# Reading the interface between a minibinder and RimM

The surface of RimM that this binder covers is a patch of β-strands and the loops beside them. Leucines, isoleucines, valines and a proline make much of it hydrophobic, with charged and polar side chains around them. The target is the ribosome maturation factor RimM from Armatimonadota, and its partner here is a helical minibinder of 93 residues.

Target sequence: MSLEEWTLVIGEIVAPFGIRGEVKVRLETDFPDRFYSLKQVCVRLPSGAMRLMEIESVRLHGLHKGQILLRFRNVGTVEMAETLRGGVLRIRPEEAVPLPPNEFYIHELIGFDVVTHEGTFIGRLKEVLRYPAHDIYVVSRVGKNEVLLPAVHEIVRAIDPQAKRIEVQLLPGLLSPDESEV

Starting design: KARLIRMLKFRVAILYEHAIANGLENMSEEGLRLFRFAMSIIEDAQRGVPDAELQRKFDALNRRNMRFFREELGEGGAEAVRSRYEAHDAASD

Here is the predicted structure of the unmutated complex.
């Protein structure tokens, strides 16, 4: 099978991470969130071998260092992940589609203030957990437990990148009773 | 304890998925109790509650979640949820 069409470099596998087959990837793209939309990439190994590999999971770990974690389908051990060291991740040029208007890269949202419609400060966006059906925003709060919010329009009402603010609608009963009376 | 918290957060995500499909304002009383139970276990883990107690609560949550999803989705749907839990938990280590 010819993979010569897979010419656009988006990252390089630098090391295994952990014992469950994840690999640490140094990014070669300005758009790291594209990994969430990719089902597969071509991996060109140092030997010159090229393989089409399916992406099982993506975690935005180490993004401030230009790194993410990937796990490929059928790569479940550190030994298997080690065989991928030095592999260069490539996509087809037509897969380099920019984000639609009004979409945001997750790394741009980390640290934003999370507020209610009335302007009440809840906390700051600490992490986004990516799931097939919807994302979960993990909101850190000073002196209180984290709040988990589904990243859906019913809950996330607005994102203001200039103010670095996310406006949310809280549902009754999803916070502790004493917090809902504040 | 970090692994347990990740597993609990996934249970919360699945409960939210179900609630979104039915309309968030229509979340059933048992769905809300399960959500609060899961969050309470996360809080206990962060406060340093002993692992044995956390495990008992997690097992109880899982049994109630499976009963809930059997009632809401039927046996096949509940089995699909169980499979999703298992796949997620295996990947969380």
């Amino acid at each position: 099978m010819s993979l010569e069409e897979w010419t656009l470099v988006i990252g390089e596998i630098v090391a295994p991470f952990g014992i469950r087959g994840e690999v640490k990837v140094r990014l070669e793209t300005d758009f790291p969130d594209r990994f969430y939309s990719l089902k597969q990439v071509c991996v060109r190994l140092p030997s010159g071998a090229m393989r089409l590999m399916e992406i099982e999971s993506v975690r935005l770990h180490g993004l401030h260092k230009g790194q993410i974690l990937l796990r490929f389908r059928n790569v479940g051990t550190v030994e298997m992940a080690e065989t991928l060291r030095g592999g260069v991740l490539r996509i087809r040029p037509e897969e380099a589609v920019p984000l639609p208007p009004n979409e945001f890269y997750i790394h741009e949202l980390i640290g934003f203030d999370v507020v209610t419609h009335e302007g009440t400060f809840i906390g700051r966006l600490k992490e986004v957990l990516r799931y097939p059906a919807h994302d979960i925003y993990v909101v850190s709060r000073v002196g209180k437990n984290e709040v988990l919010l589904p990243a859906v329009h019913e809950i996330v009402r607005a994102i203001d990148p200039q103010a670095k603010r996310i406006e949310v609608q809280l549902l009754p009963g999803l916070l502790s009773p004493d917090e809902s009376e504040v | 304890k970090a692994r347990l918290i990740r597993m609990l957060k996934f249970r919360v995500a699945i409960l939210y998925e179900h609630a979104i499909a039915n309309g968030l304002e229509n979340m059933s009383e048992e769905g809300l109790r399960l959500f609060r139970f899961a969050m309470s276990i996360i809080e206990d883990a962060q406060r340093g509650v002993p692992d044995a107690e956390l495990q008992r609560k997690f097992d109880a949550l899982n049994r109630r979640n499976m009963r809930f999803f059997r009632e809401e989705l039927g046996e096949g749907g509940a089995e699909a949820v169980r499979s999703r839990y298992e796949a997620h938990d295996a990947a969380s280590d």

Every statement about binding here comes from a calculation on a predicted structure, with nothing measured.

The binder's first helix lies across target residues L129, Y131, I136, L148 and P150, while its second helix reaches the target's N145, G173 and L174. Each mutant in this ranked series makes one change to the working design, meaning the best variant so far, and is compared with it.

## Helix 1 and the target's strands

The first mutant is I20F, and predicted binding is reduced. The binder's I20, on helix 1, rests against target H134, P150 and V152, and phenylalanine meets the same residues. Elsewhere, a backbone hydrogen bond between binder A13 and target H134 disappears, while binder Q46 gains a hydrogen bond to target E146. The larger, rigid ring may fit this spot less comfortably than isoleucine, though the contacts do not settle the cause. The working design keeps I20.

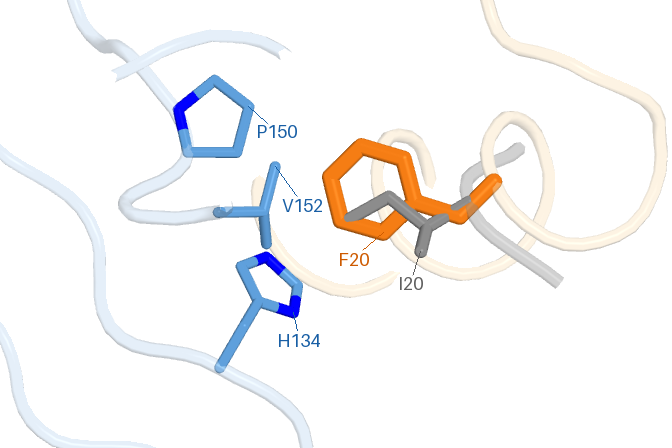
I20F beside target H134, P150 and V152, with the old side chain in gray, the new one in orange and target residues in blue. Throughout, dashed lines are the polar contacts of just the one model drawn; the text goes by what most predictions agree on, which may be fewer bonds.

With K9R, also on helix 1, computed binding goes up. Lysine lies along target L129 and L148 and forms a salt bridge with E146. Arginine keeps all of this, adding a salt bridge to target E127 and packing against V138, although it also comes near the target's positive K126. Other contacts shift too: binder Y16 trades target L174 for L149, binder R36 picks up L174, and binder E43 loses its hydrogen bond to target N145.

Arginine probably suits the site because its stem can cover hydrophobic side chains while its broad, charged tip reaches both glutamates. K9R joins the working design.

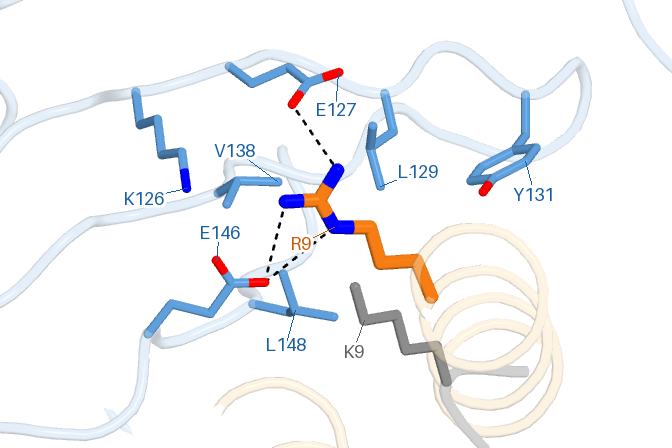
K9R among target residues K126, E127, L129, Y131, V138, E146 and L148.

Y16G is expected to be a much weaker binder. From helix 1, the tyrosine presses against target I136, L148, L149 and P150 and makes a hydrogen bond to the backbone of L148. Glycine only grazes target H134 and P150, and binder I20 loses its hold on P150 as well. Removing the ring likely leaves a hollow in the hydrophobic center of the interface, and glycine's flexibility may also unsettle the helix. The tyrosine stays.

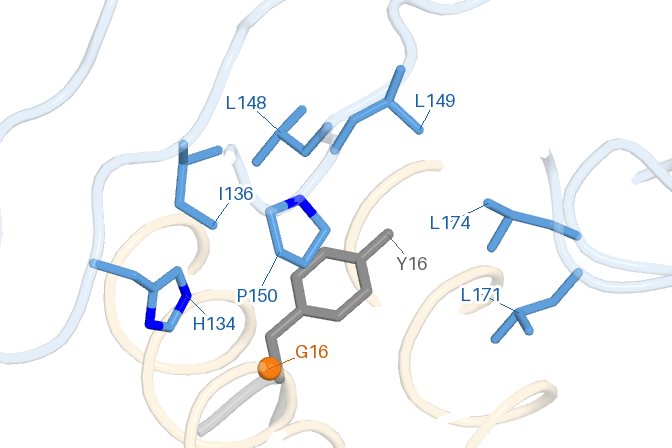
Y16G with target H134, I136, L148, L149, P150, L171 and L174.

## The binder's C-terminal end and the patch at target L148

D93G changes the binder's last residue and leaves predicted binding unchanged. In the model of the starting design, this aspartate forms a salt bridge with target R20. It has no lasting contact in the working design, however, and neither does the glycine. A salt bridge from a loose chain end may be too fleeting to count for much. The change is not kept.

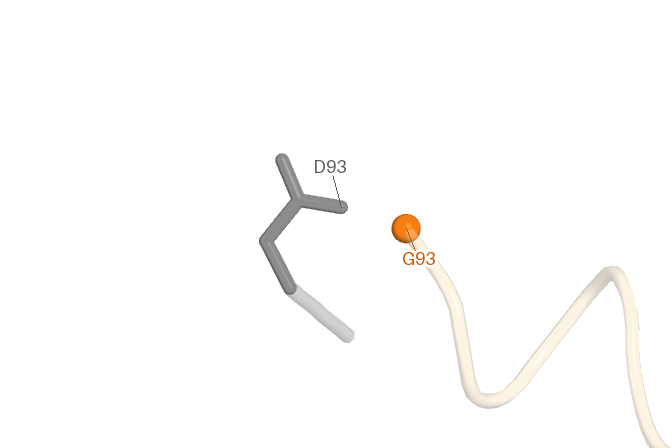
D93G, with the old binder laid onto the new pose and no target residue near enough to draw.

Back on helix 1, the calculation is indifferent to V12A. Valine sits against target L148, which the shorter alanine hardly reaches. Binder F35 now makes contact with that leucine, which may offset the loss. The working design retains valine.

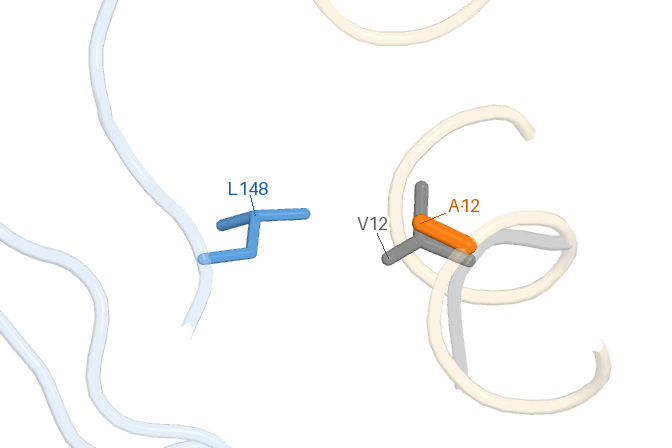
V12A next to target L148.

R84E reverses a charge on helix 4, and computed binding holds level. Neither side chain engages the target consistently. Binder M39 gains contact with target E146, while binder A13 loses its backbone hydrogen bond to target H134 and binder R36 slips off target L174. These shifts have no clear net effect, and R84 remains.

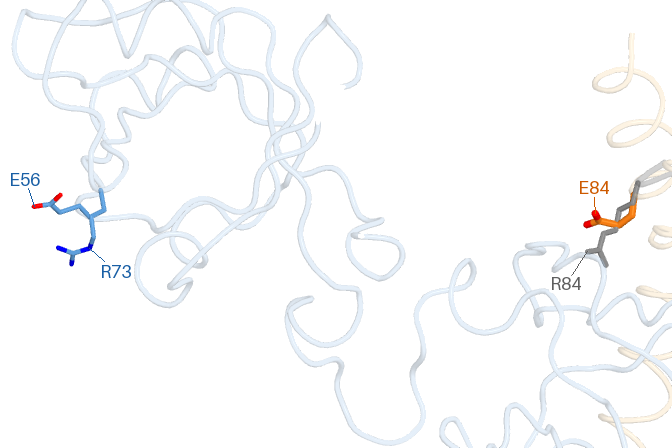
R84E shown with target E56 and R73.

Predicted binding is also unchanged for A90T, further along helix 4. Threonine adds a hydroxyl and some bulk, but like alanine it finds no stable partner on RimM. The change is set aside.

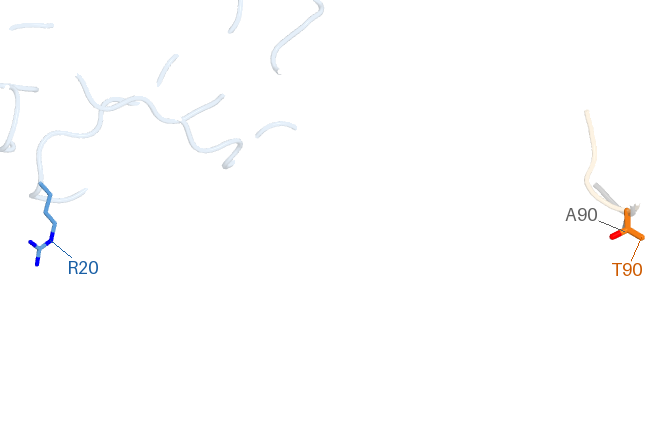
A90T shown with target R20.

## The target loops at N145, A133 and L174

E43G, on helix 2, is favored by the calculation. The glutamate lies against target N145, whereas glycine scarcely touches it, and binder R47 now forms a hydrogen bond to that asparagine. One reading is that removing the glutamate frees the arginine, a helical turn away, to reach the target. Glycine usually costs a helix some stability, so the benefit may come from losing glutamate more than from gaining glycine. The working design now carries K9R/E43G.

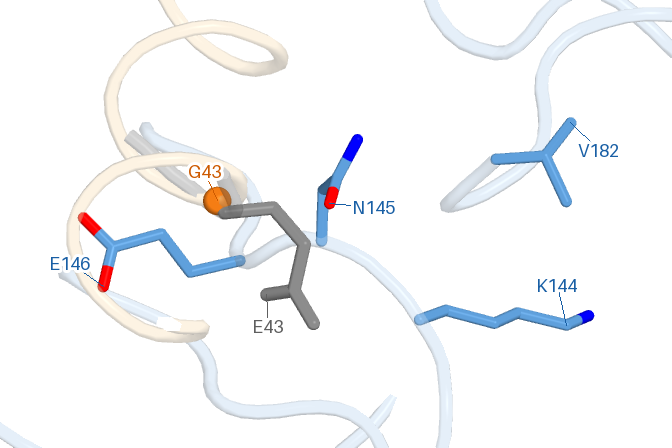
E43G with target K144, N145, E146 and V182.

E17Q makes no appreciable difference to computed binding. Both glutamate and glutamine lean on target A133 from helix 1, though the mutant lacks the backbone hydrogen bond between binder A13 and target H134. The two side chains are nearly the same shape, which suggests that this contact does not depend on a negative charge. E17 is retained.

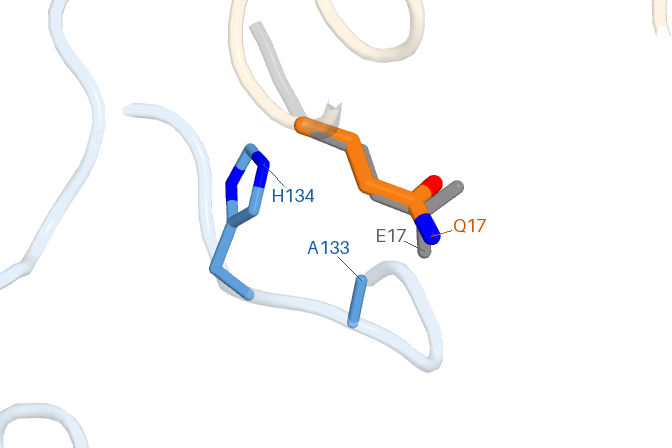
E17Q beside target A133 and H134.

For F35I, on helix 2, predicted binding is improved. Phenylalanine packs against target L174. Isoleucine only brushes it, but binder L32 now settles onto that leucine. The smaller side chain may let helix 2 meet the target loop more comfortably, with a neighbor supplying the hydrophobic contact.

The backbone hydrogen bond from binder A13 to target H134 is lost here too. Its loss has now accompanied reduced, unchanged and improved predicted binding, so it is a poor guide to the outcome. The working design becomes K9R/F35I/E43G.

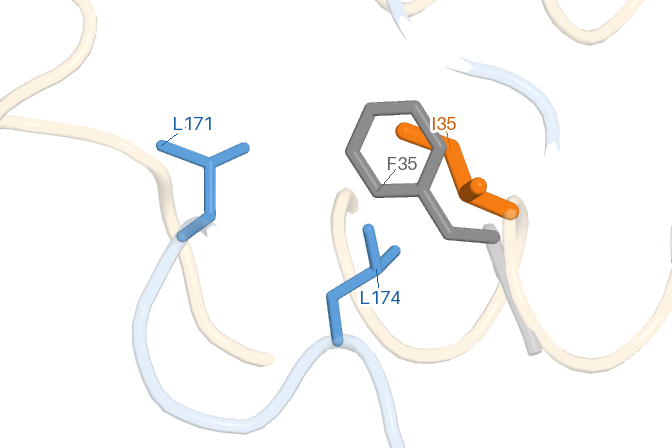
F35I near target L171 and L174.

## Around target E146, L148 and Y131, and across the binder's helices

Q46M, another helix 2 mutant, is expected to bind about as well as the working design. Glutamine makes a hydrogen bond to target E146, while methionine has only glancing contact with target K126 and E146. That bond seems to be worth little, perhaps because water can satisfy the same groups. Glutamine stays.

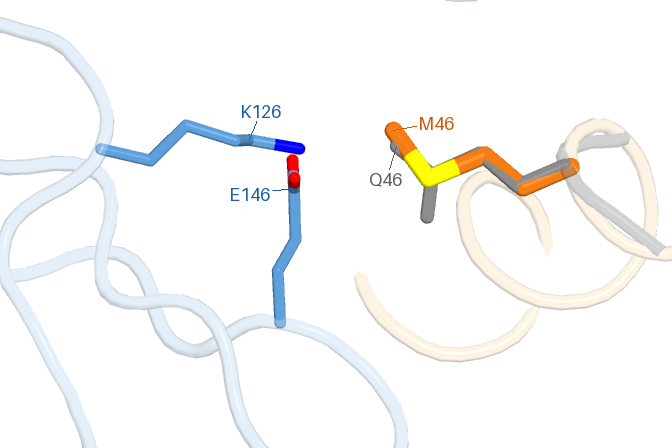
Q46M with target K126 and E146.

Computed binding is steady with F37E. Replacing an aromatic ring with a carboxylate is chemically drastic, but neither holds a contact with RimM from this position on helix 2. The result says little about how the binder's own fold would tolerate the change, which is not carried forward.

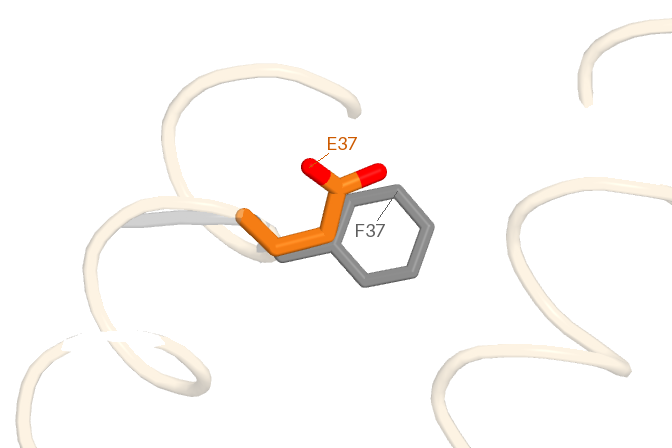
F37E, with no target residue close enough to be shown.

Y16W enlarges a ring on helix 1, and predicted binding is essentially unchanged. Tryptophan preserves the packing against target I136 and P150 and the hydrogen bond to the backbone of L148. It exchanges packing on target L148 and L149 for L171 and L174, while binder M27 reaches target L171 and binder I42 reaches target L148.

Taken with Y16G, this suggests that the site calls for a large aromatic side chain able to donate a hydrogen bond, which both tyrosine and tryptophan can do. The working design continues with tyrosine.

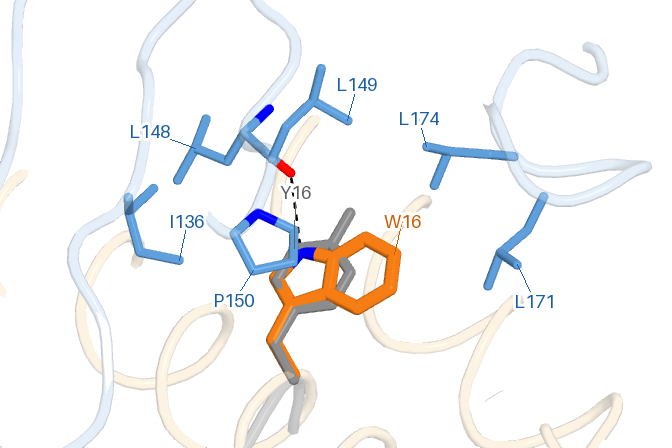
Y16W, with the old binder laid onto the new pose, among target I136, L148, L149, P150, L171 and L174.

The calculation shows no clear preference for or against I42L on helix 2. Isoleucine touches target E146, and leucine moves over to L148. Binder A13 and E17 gain backbone hydrogen bonds to target H134, and binder Q46 packs against target E146. Meanwhile, binder R9 loses its contact with target V138 and its salt bridge to E146, but also escapes the like charge of K126. The gains and losses plausibly cancel, and I42 is kept.

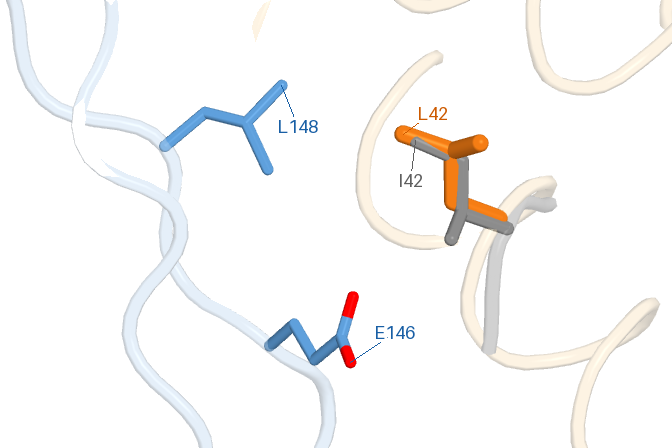
I42L beside target E146 and L148.

F10Y leaves computed binding where it was. Either ring rests on target Y131 from helix 1, and the added hydroxyl finds no new partner. The shared aromatic ring appears to supply the contact, and phenylalanine remains in place.

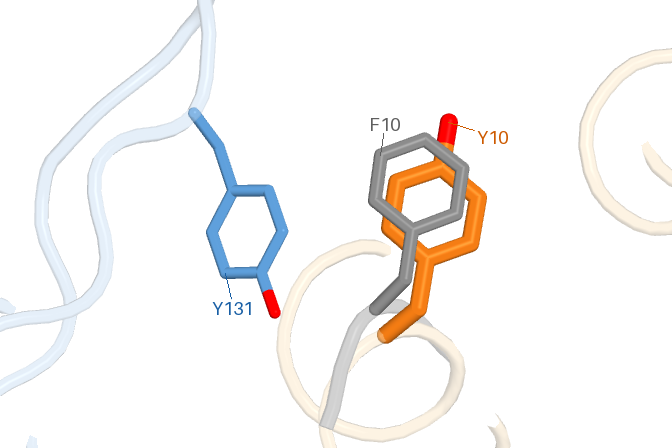
F10Y next to target Y131.

With N62D, on helix 3, predicted binding is again unchanged. The swap adds a negative charge with little change in shape, and neither residue maintains a contact with the target. It is not adopted.

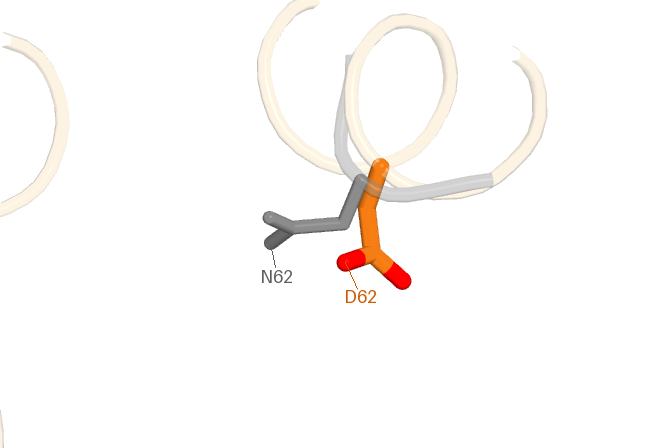
N62D, with no target residue within drawing distance.

## The whole interface

The best design of the series is K9R/F35I/E43G. Its predicted binding is greatly improved over the starting design, and its interface is modelled with confidence.

Final design: KARLIRMLRFRVAILYEHAIANGLENMSEEGLRLIRFAMSIIGDAQRGVPDAELQRKFDALNRRNMRFFREELGEGGAEAVRSRYEAHDAASD

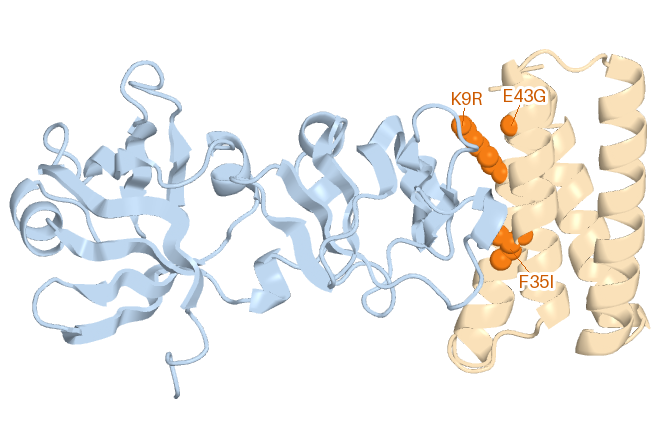
The whole final complex, with the target in pale blue, the binder in pale orange and the changes K9R/F35I/E43G as orange spheres.

On helix 1, the predictions favor a large aromatic residue at binder position 16, tyrosine or tryptophan, that covers target I136 and P150 and bonds to the backbone of L148. At position 9 they prefer arginine to lysine, lying over target L129, V138 and L148 and pairing with E127 and E146. At position 20 they prefer isoleucine to phenylalanine against target H134, P150 and V152.

On helix 2, the calculation favors smaller side chains at two places. Isoleucine at 35 goes with binder L32 reaching target L174, and glycine at 43 goes with binder R47 bonding to target N145. Binder A13, L24, R36 and M39 also line the modelled interface, though no mutant tests them. Positions 10, 12, 17, 42 and 46 touch the target but tolerate the changes tried, and the changes at 37, 62, 84, 90 and 93 offer no predicted gain.

The predictions argue most strongly against stripping the side chain from position 16. They also disfavor phenylalanine at 20 or 35 and glutamate at 43.